Biochemist: The site on our target, DNA polymerase sigma from Methanoregula, features a phenylalanine among helices and loops. We have a nanobody against it, with both chains numbered sequentially.

Target: MTSDRVLDLFYTEAVPVIRRVFFPEKVLVFGSRVKGTALENSDIDVIIIADFFRDIPFVNRAALVMKSVPFNRHVDYLCYTPDEFERTKDRSLILRDAAAYAVNVTG

Starting nanobody: QVQLQESGGGLVQAGGSLRLSCAASGSVSGIRLMGWYRQAPGKQRELVAVILRKYSLDADSVKGRFTISRDNAKNTVYLQMDSLRPEDTAVYYCNAKVKDGKFISYWGQGTQVTVSS

Here is the predicted structure of the unmutated complex.
């Protein structure tokens, strides 16, 4: 339960599907809705870390998640394998910034 | 252990059609995702289409021309390829992702598709 209604809906409706379909090691939420700076129509920013994504090109992963996980708001997914995340987390400006405040919602 | 057997490749003229099949056998109960990739000479292997239960995703380069489908009873996926172009010439590989603790990918041996002008 958060102060953001859109995040609460995501946690109750989308995260269980993500867990069941992709068996993620970790699901992190970041961006304006977590920082408390979101506008009404702001997207949800989500990182999914799962072995499922091995051999799937990075550029195709977000679309696969969006098709597989129904939700009535746009979600920006960044999808990594665990190895990719470990190699990237300290070198990506987006991931370094998110690390300071991202919320682990894996369950 | 999953084995994948592709079939349906061959030589076809531009504008023609082919239907590829990939039958999975062995320990198939753990299969979560199946699909098709292709590799042309001198190029990297690329995703063509994948299917996850009822949902599918196609590469932009084949959108509207190729259709992936699945027969769950036969553990078989199909790739219907219409309006074929010479640039579709490649070896097409079937892939299956299997959950057995971790996700493991299995690949078929490949089937050649050649599109002549």
């Amino acid at each position: 339960m958060t102060s953001d209604r859109v995040l609460d809906l995501f946690y109750t409706e989308a995260v269980p599907v993500i867990r069941r379909v992709f068996f993620p090691e970790k699901v992190l939420v970041f961006g304006s809705r977590v920082k408390g700076t979101a506008l009404e129509n702001s997207d949800i920013d989500v990182i999914i870390i799962a072995d499922f994504f091995r051999d799937i090109p990075f550029v195709n992963r977000a679309a696969l998640v969006m098709k597989s996980v129904p939700f009535n708001r746009h979600v920006d997914y960044l999808c990594y394998t665990p190895d990719e995340f470990e190699r990237t987390k300290d070198r990506s400006l987006i991931l370094r910034d998110a690390a300071a405040y991202a919320v682990n919602v894996t369950g | 252990q999953v084995q994948l057997q592709e079939s349906g490749g061959g030589l076809v003229q531009a504008g023609g059609s082919l239907r590829l099949s990939c039958a999975a056998s062995g320990s198939v109960s753990g299969i979560r995702l199946m699909g098709w990739y292709r590799q042309a000479p001198g190029k990297q292997r690329e995703l063509v289409a994948v299917i996850l239960r009822k949902y599918s995703l196609d590469a932009d380069s084949v959108k509207g021309r190729f259709t992936i489908s699945r027969d769950n009873a036969k553990n078989t996926v199909y790739l219907q390829m219409d309006s074929l172009r010479p640039e579709d010439t490649a070896v097409y590989y079937c892939n299956a992702k299997v959950k057995d603790g971790k996700f493991i990918s299995y690949w078929g041996q490949g089937t050649q598709v050649t599109v002549s002008s």

Structural biologist: That phenylalanine is the target's F52. All the structures and binding effects here are computed predictions, not experimental findings.

Biochemist: The binder's Y55, in CDR2, rests against the target's K67 and S68. Tighter or looser binding after Y55P?

Structural biologist: Neither, really, as predicted. Proline reaches the same two residues, so the aromatic ring seems dispensable. The starting nanobody remains the best design so far.

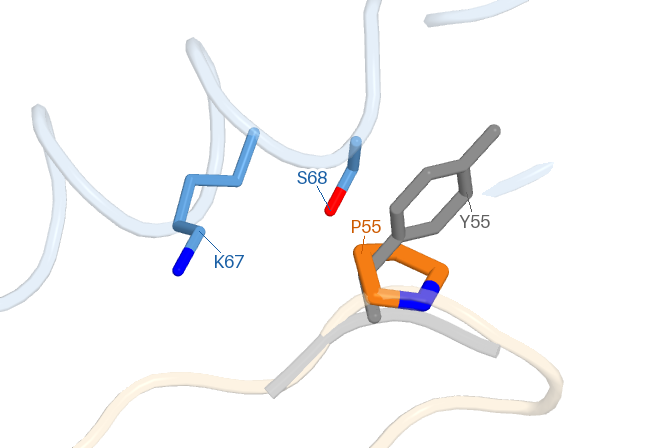
Y55P beside the target's K67 and S68, with the old side chain gray, the new one orange and target residues blue. Throughout, dashed lines are the polar contacts of just the one model drawn; the discussion ignores those that don't recur across predictions.

Biochemist: The binder's R32, in CDR1, grazes the target's F23 and F52, while its L52, in CDR2, packs against the target's V21 and F52. How would you classify the effect of R32K with L52Y on binding?

Structural biologist: Decreased, in the prediction. K32 makes no lasting contact, and Y52 keeps only V21. The binder's K97 gains a salt bridge to the target's D55 but leaves F52. Poorer coverage of that ring may be the cost.

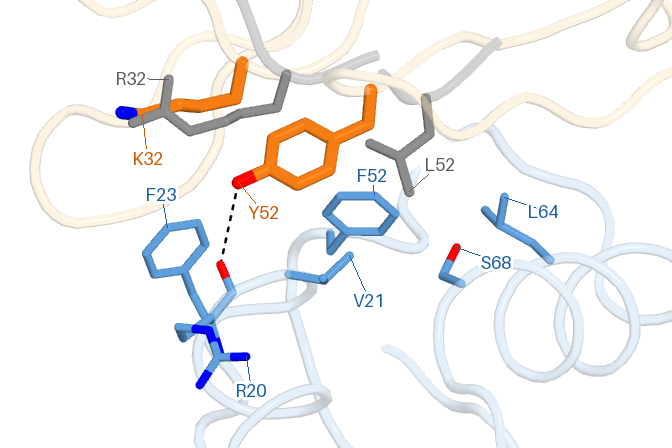
L52Y and R32K with the target's V21, F23 and F52.

Biochemist: The binder's L33, in CDR1, touches the target's F52 and I56, and its L52 touches V21 and F52. Does L33S with L52Q make it less effective?

Structural biologist: Yes, far less effective by prediction, and no reliable bound arrangement emerges. Making both leucines polar probably strips away the greasy surface that receives the target's F52.

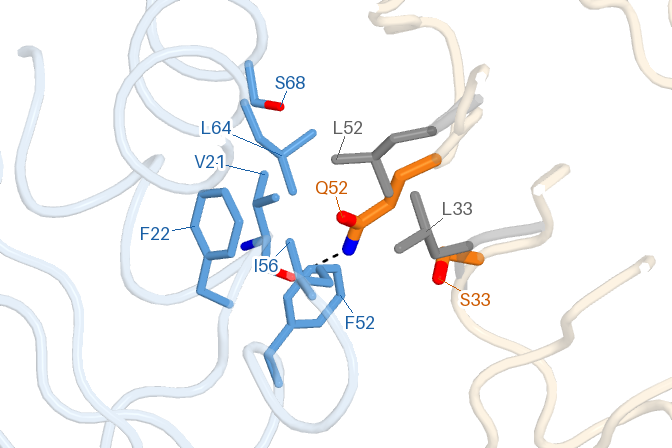
L52Q and L33S with the target's V21, F52 and I56.

Biochemist: Would L33F alone, at that contact with the target's F52 and I56, be a gain or a loss?

Structural biologist: Neither one, computationally. Phenylalanine keeps both partners, suggesting room for a larger hydrophobic side chain but no reward for it. Leucine stays.

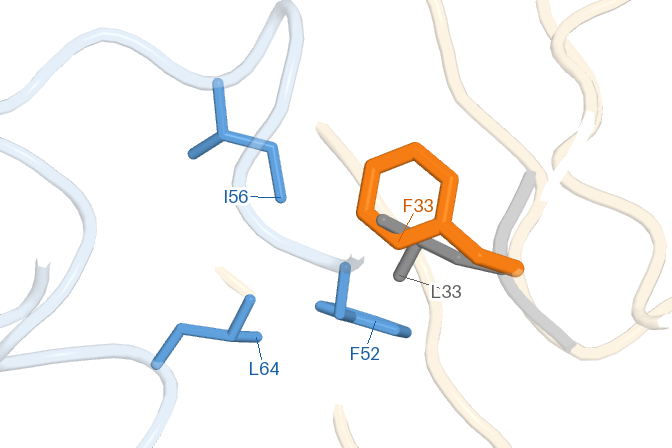
L33F against the target's F52 and I56.

Biochemist: Take the binder's R32, skimming the target's F23 and F52, together with L33, on F52 and I56. Tighter or looser after R32L and L33Y?

Structural biologist: Looser, the model says. L32 packs against F23 and Y33 keeps the leucine's partners, but the binder's Y37 and S56 lose hydrogen bonds to the target's D55 and K67, and its L47 leaves the target's P57. The pair may shift how the nanobody sits.

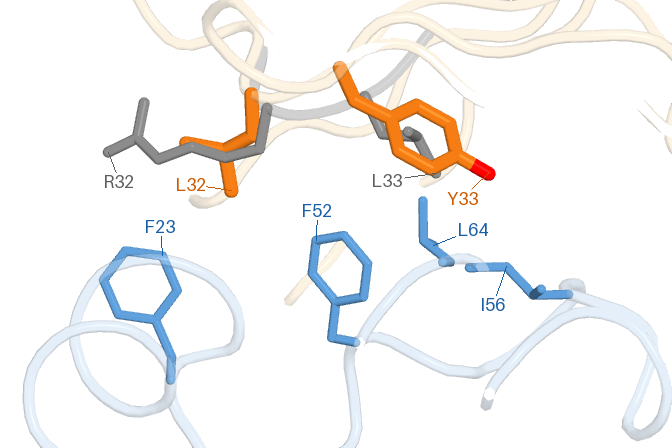
L33Y and R32L with the target's F23, F52 and I56.

Biochemist: The binder's L57, in CDR2, lies against the target's N60 and A63. Is binding increased, decreased or unchanged by L57S plus L33I, at the F52 and I56 contact?

Structural biologist: The predicted decrease is large. I33 holds F52 but not I56, S57 only brushes the target's L64 and K67, and the binder's K97 slips off F52. Packing thins in two places, so I can't blame either substitution alone.

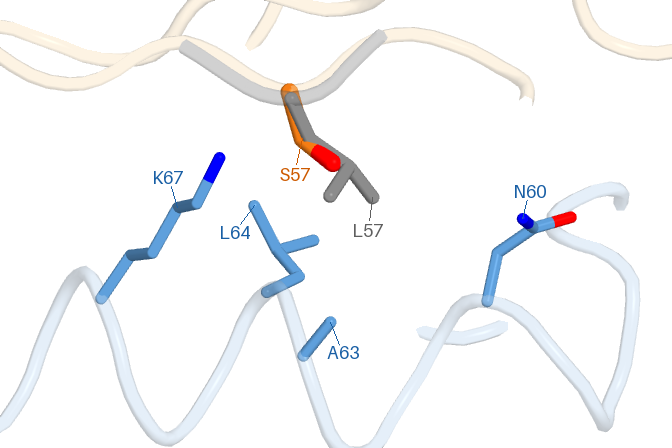
L57S near the target's N60, A63, L64 and K67.

Biochemist: Does L52P, replacing the binder's leucine on the target's V21 and F52, render it less effective?

Structural biologist: Yes, much less, as modelled. Proline has no stable target contact, the binder's L33 loses I56, and its S56 loses the hydrogen bond to K67. Proline restricts the backbone and lacks an amide hydrogen, so it may distort CDR2.

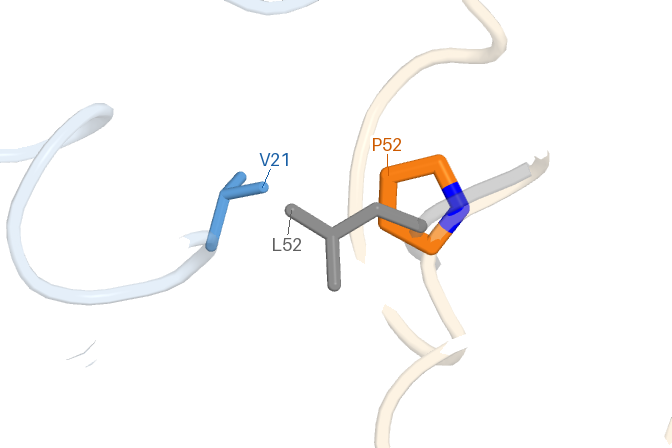
L52P near the target's V21, with the old binder overlaid on the new pose.

Biochemist: In CDR3, the binder's K97 packs against the target's F52 and I56 and hydrogen-bonds to the R54 backbone. Would K97R be a gain or a loss?

Structural biologist: A predicted loss. Arginine bonds to the backbones of the target's D51 and R54, but gives up the packing and brings its charge near R54's. Lysine probably fits because its carbon chain covers hydrophobic surface while its tip makes the hydrogen bond.

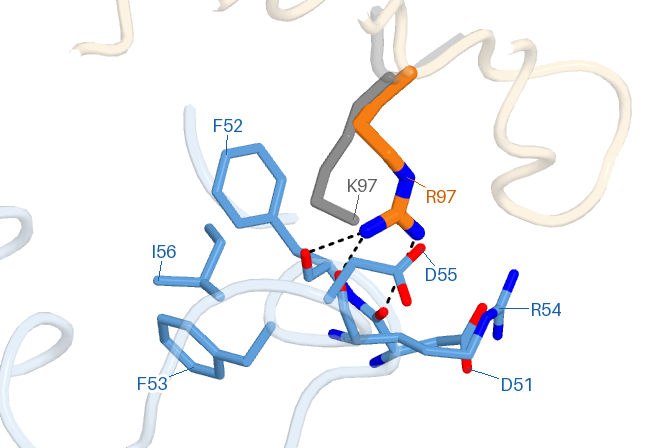
K97R among the target's D51, F52, R54 and I56.

Biochemist: The binder's S105, in CDR3, hydrogen-bonds to the target's D55, and its L52 covers V21 and F52. Tighter or looser after L52V and S105D?

Structural biologist: Tighter, by prediction, making this mutant the best design so far. V52 lightly touches the target's V21, F52, L64 and S68, and the binder's K97 gains a hydrogen bond to the F52 backbone. Yet D105 sits near the like-charged D55, and some packing disappears elsewhere. The contacts don't readily explain the improvement.

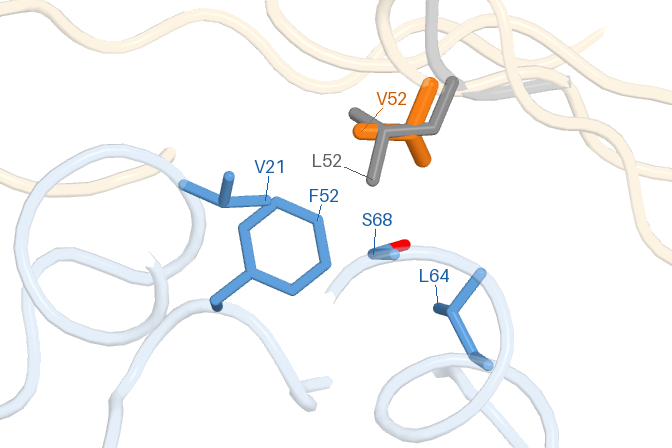
L52V with the target's V21, F52, L64 and S68.

Biochemist: On that background, the binder's R53, in CDR2, grazes the target's R20 and V21, and Y55 rests on K67 and S68. How would you classify R53E with Y55N?

Structural biologist: Predicted binding is increased, so both carry forward in the best design so far. E53 forms a salt bridge with R20, and N55 keeps K67, though the binder's S56 loses its bond there. Turning charge repulsion into attraction is the likely reason, but the substitutions aren't separated.

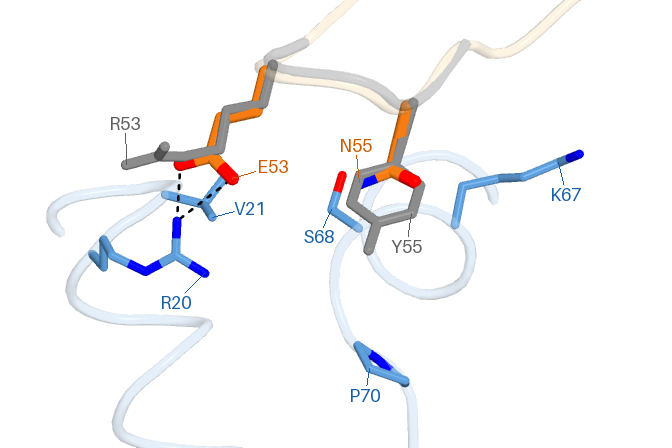
Y55N and R53E with the target's R20, V21, K67 and S68.

Biochemist: The binder's R32 now packs against the target's F23. Its F103, in CDR3, touches F23 and F52 and makes backbone hydrogen bonds to D51 and R54. Does R32V with F103Y make it less effective?

Structural biologist: No; about equally effective in the model, so neither is kept. Y103 bonds to the target's V21 backbone and adds packing on F22, while V32 only skims V21 and F52. The added contacts may merely offset what is lost.

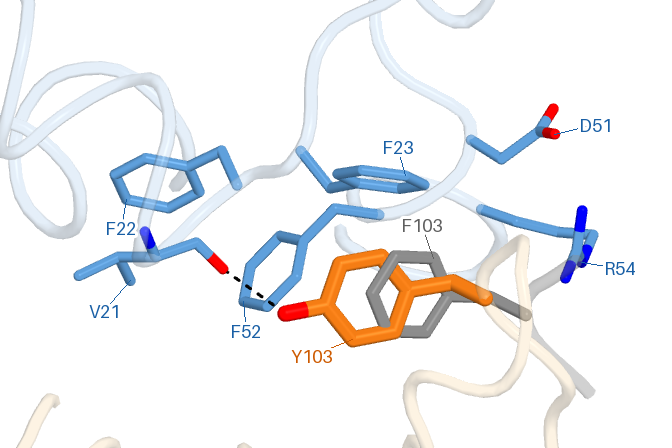
F103Y among the target's V21, F22, F23, D51, F52 and R54.

Biochemist: The binder's K97 bonds to the target's F52 and R54 backbones and packs against F52 and I56, while K99, also in CDR3, touches F23. Would K97H with K99F be a gain or a loss?

Structural biologist: A large computed loss. The nanobody docks differently, with H97 against the target's Y80, S92, I94 and L95, and F99 on F58. The lysines, one or both, probably help anchor the original arrangement.

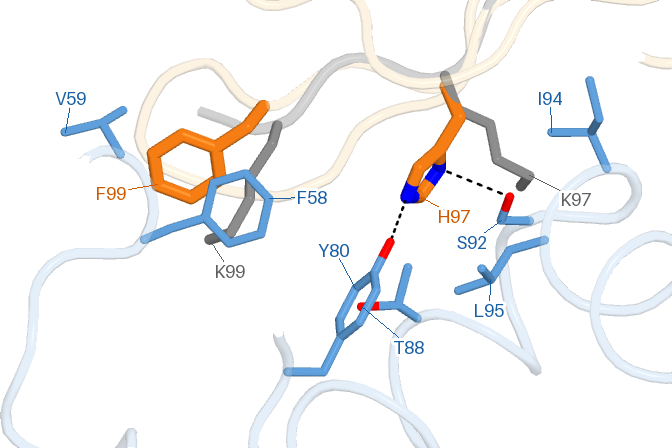
K97H and K99F near the target's F58, Y80, S92, I94 and L95, with the old binder overlaid on the new pose.

Biochemist: Return to the binder's F103, on the target's F23 and F52. Tighter or looser after F103I alone?

Structural biologist: Tighter, as predicted, and it becomes the best design so far. Isoleucine packs against F23, D51 and F52 and keeps the backbone bond to R54. The binder's V52 settles onto the target's F52, and its S56 regains K67. A compact, branched side chain may let the surfaces seat better.

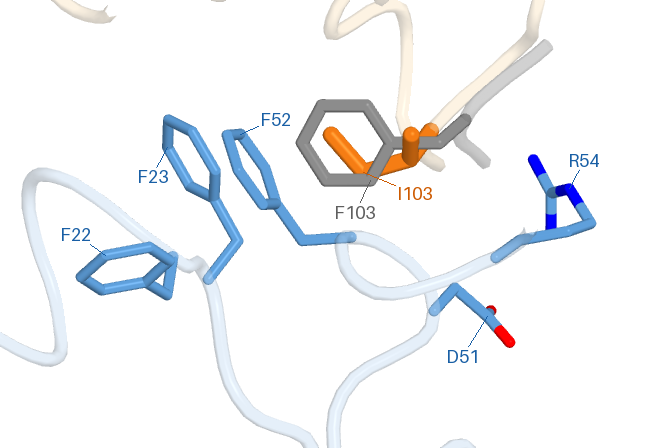
F103I with the target's F23, D51, F52 and R54.

Biochemist: The binder's S56 bonds through its backbone to the target's K67, and L57 covers N60, A63 and L64. Increased, decreased or unchanged with S56T and L57D?

Structural biologist: Decreased, in the prediction. T56 keeps the bond, and D57 gains a hydrogen bond to N60 and a salt bridge to K67. Those apparently can't replace leucine's packing against the helix, which fits the earlier mutant containing L57S.

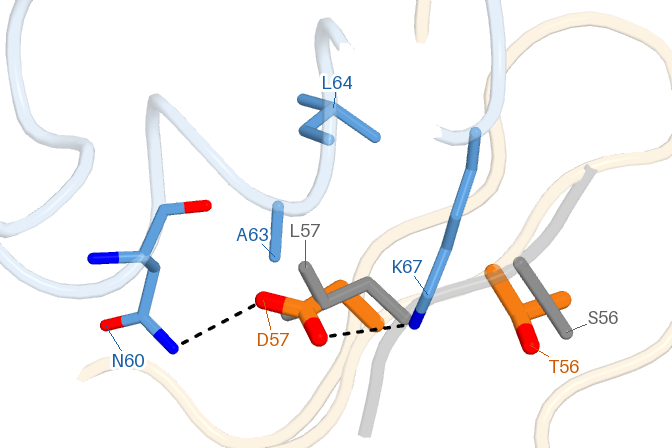
L57D and S56T with the target's N60, A63, L64 and K67.

Biochemist: The binder's V52 touches the target's F52 and L64, and E53 pairs with R20. Does V52L with E53Q leave it less effective?

Structural biologist: Yes, less effective, as computed. Leucine takes up V21 and F52 again, but glutamine finds no steady partner. That supports a role for the salt bridge, although restoring leucine could also contribute.

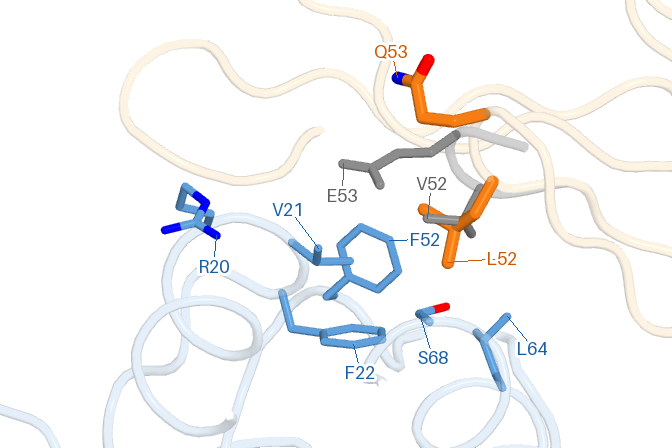
V52L and E53Q with the target's R20, V21, F52 and L64.

Biochemist: Would S56F with I103R be a gain or a loss? The binder's serine bonds to the target's K67, and its isoleucine covers F23, D51 and F52.

Structural biologist: A predicted loss. F56 keeps the bond, which needs only backbone, but R103 has no lasting contact, and the binder's V52 leaves the target's F52. A charged side chain probably suits this largely aromatic patch poorly.

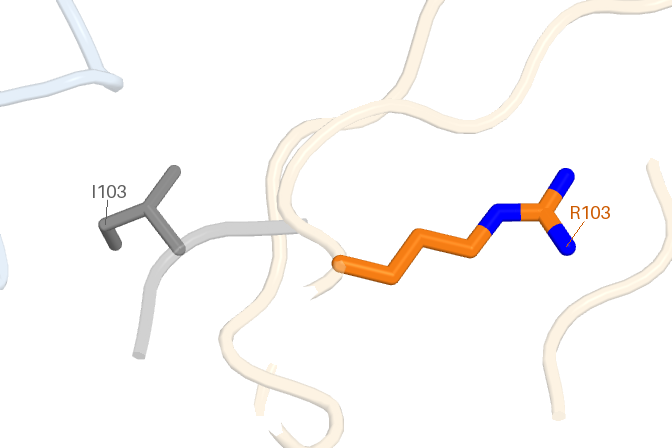
I103R with the old binder overlaid on the new pose and no target residue close enough to draw.

Biochemist: Which design is best overall?

Structural biologist: The one carrying L52V, R53E, Y55N, F103I and S105D. Its predicted binding is far better than the start's, with a confidently modelled interface in which D105 also forms a salt bridge to the target's R54.

Final nanobody: QVQLQESGGGLVQAGGSLRLSCAASGSVSGIRLMGWYRQAPGKQRELVAVIVEKNSLDADSVKGRFTISRDNAKNTVYLQMDSLRPEDTAVYYCNAKVKDGKIIDYWGQGTQVTVSS

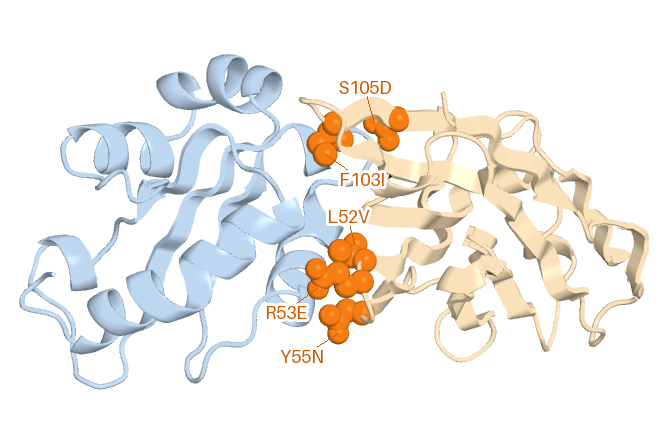
The final complex, with the target pale blue, the binder pale orange and side chains differing from the start as orange spheres.

Biochemist: So what does this target want from a binder?

Structural biologist: The predictions favor hydrophobic packing around the target's F52: leucine or phenylalanine at binder position 33, valine at 52, isoleucine at 103, and lysine at 97, which also bonds to the target's backbone. They favor leucine at binder position 57 against the N60 to L64 stretch, and glutamate at 53 facing the target's R20. Binder position 55 is permissive, and framework Y37, L47 and W107 sit against the target's D55 to P57 loop.

They disfavor proline at binder position 52 and arginine at 97. With less certainty, since those substitutions come in pairs, they disfavor polar or charged replacements for the hydrophobic residues at 33, 52, 57 and 103, even when new hydrogen bonds or salt bridges appear.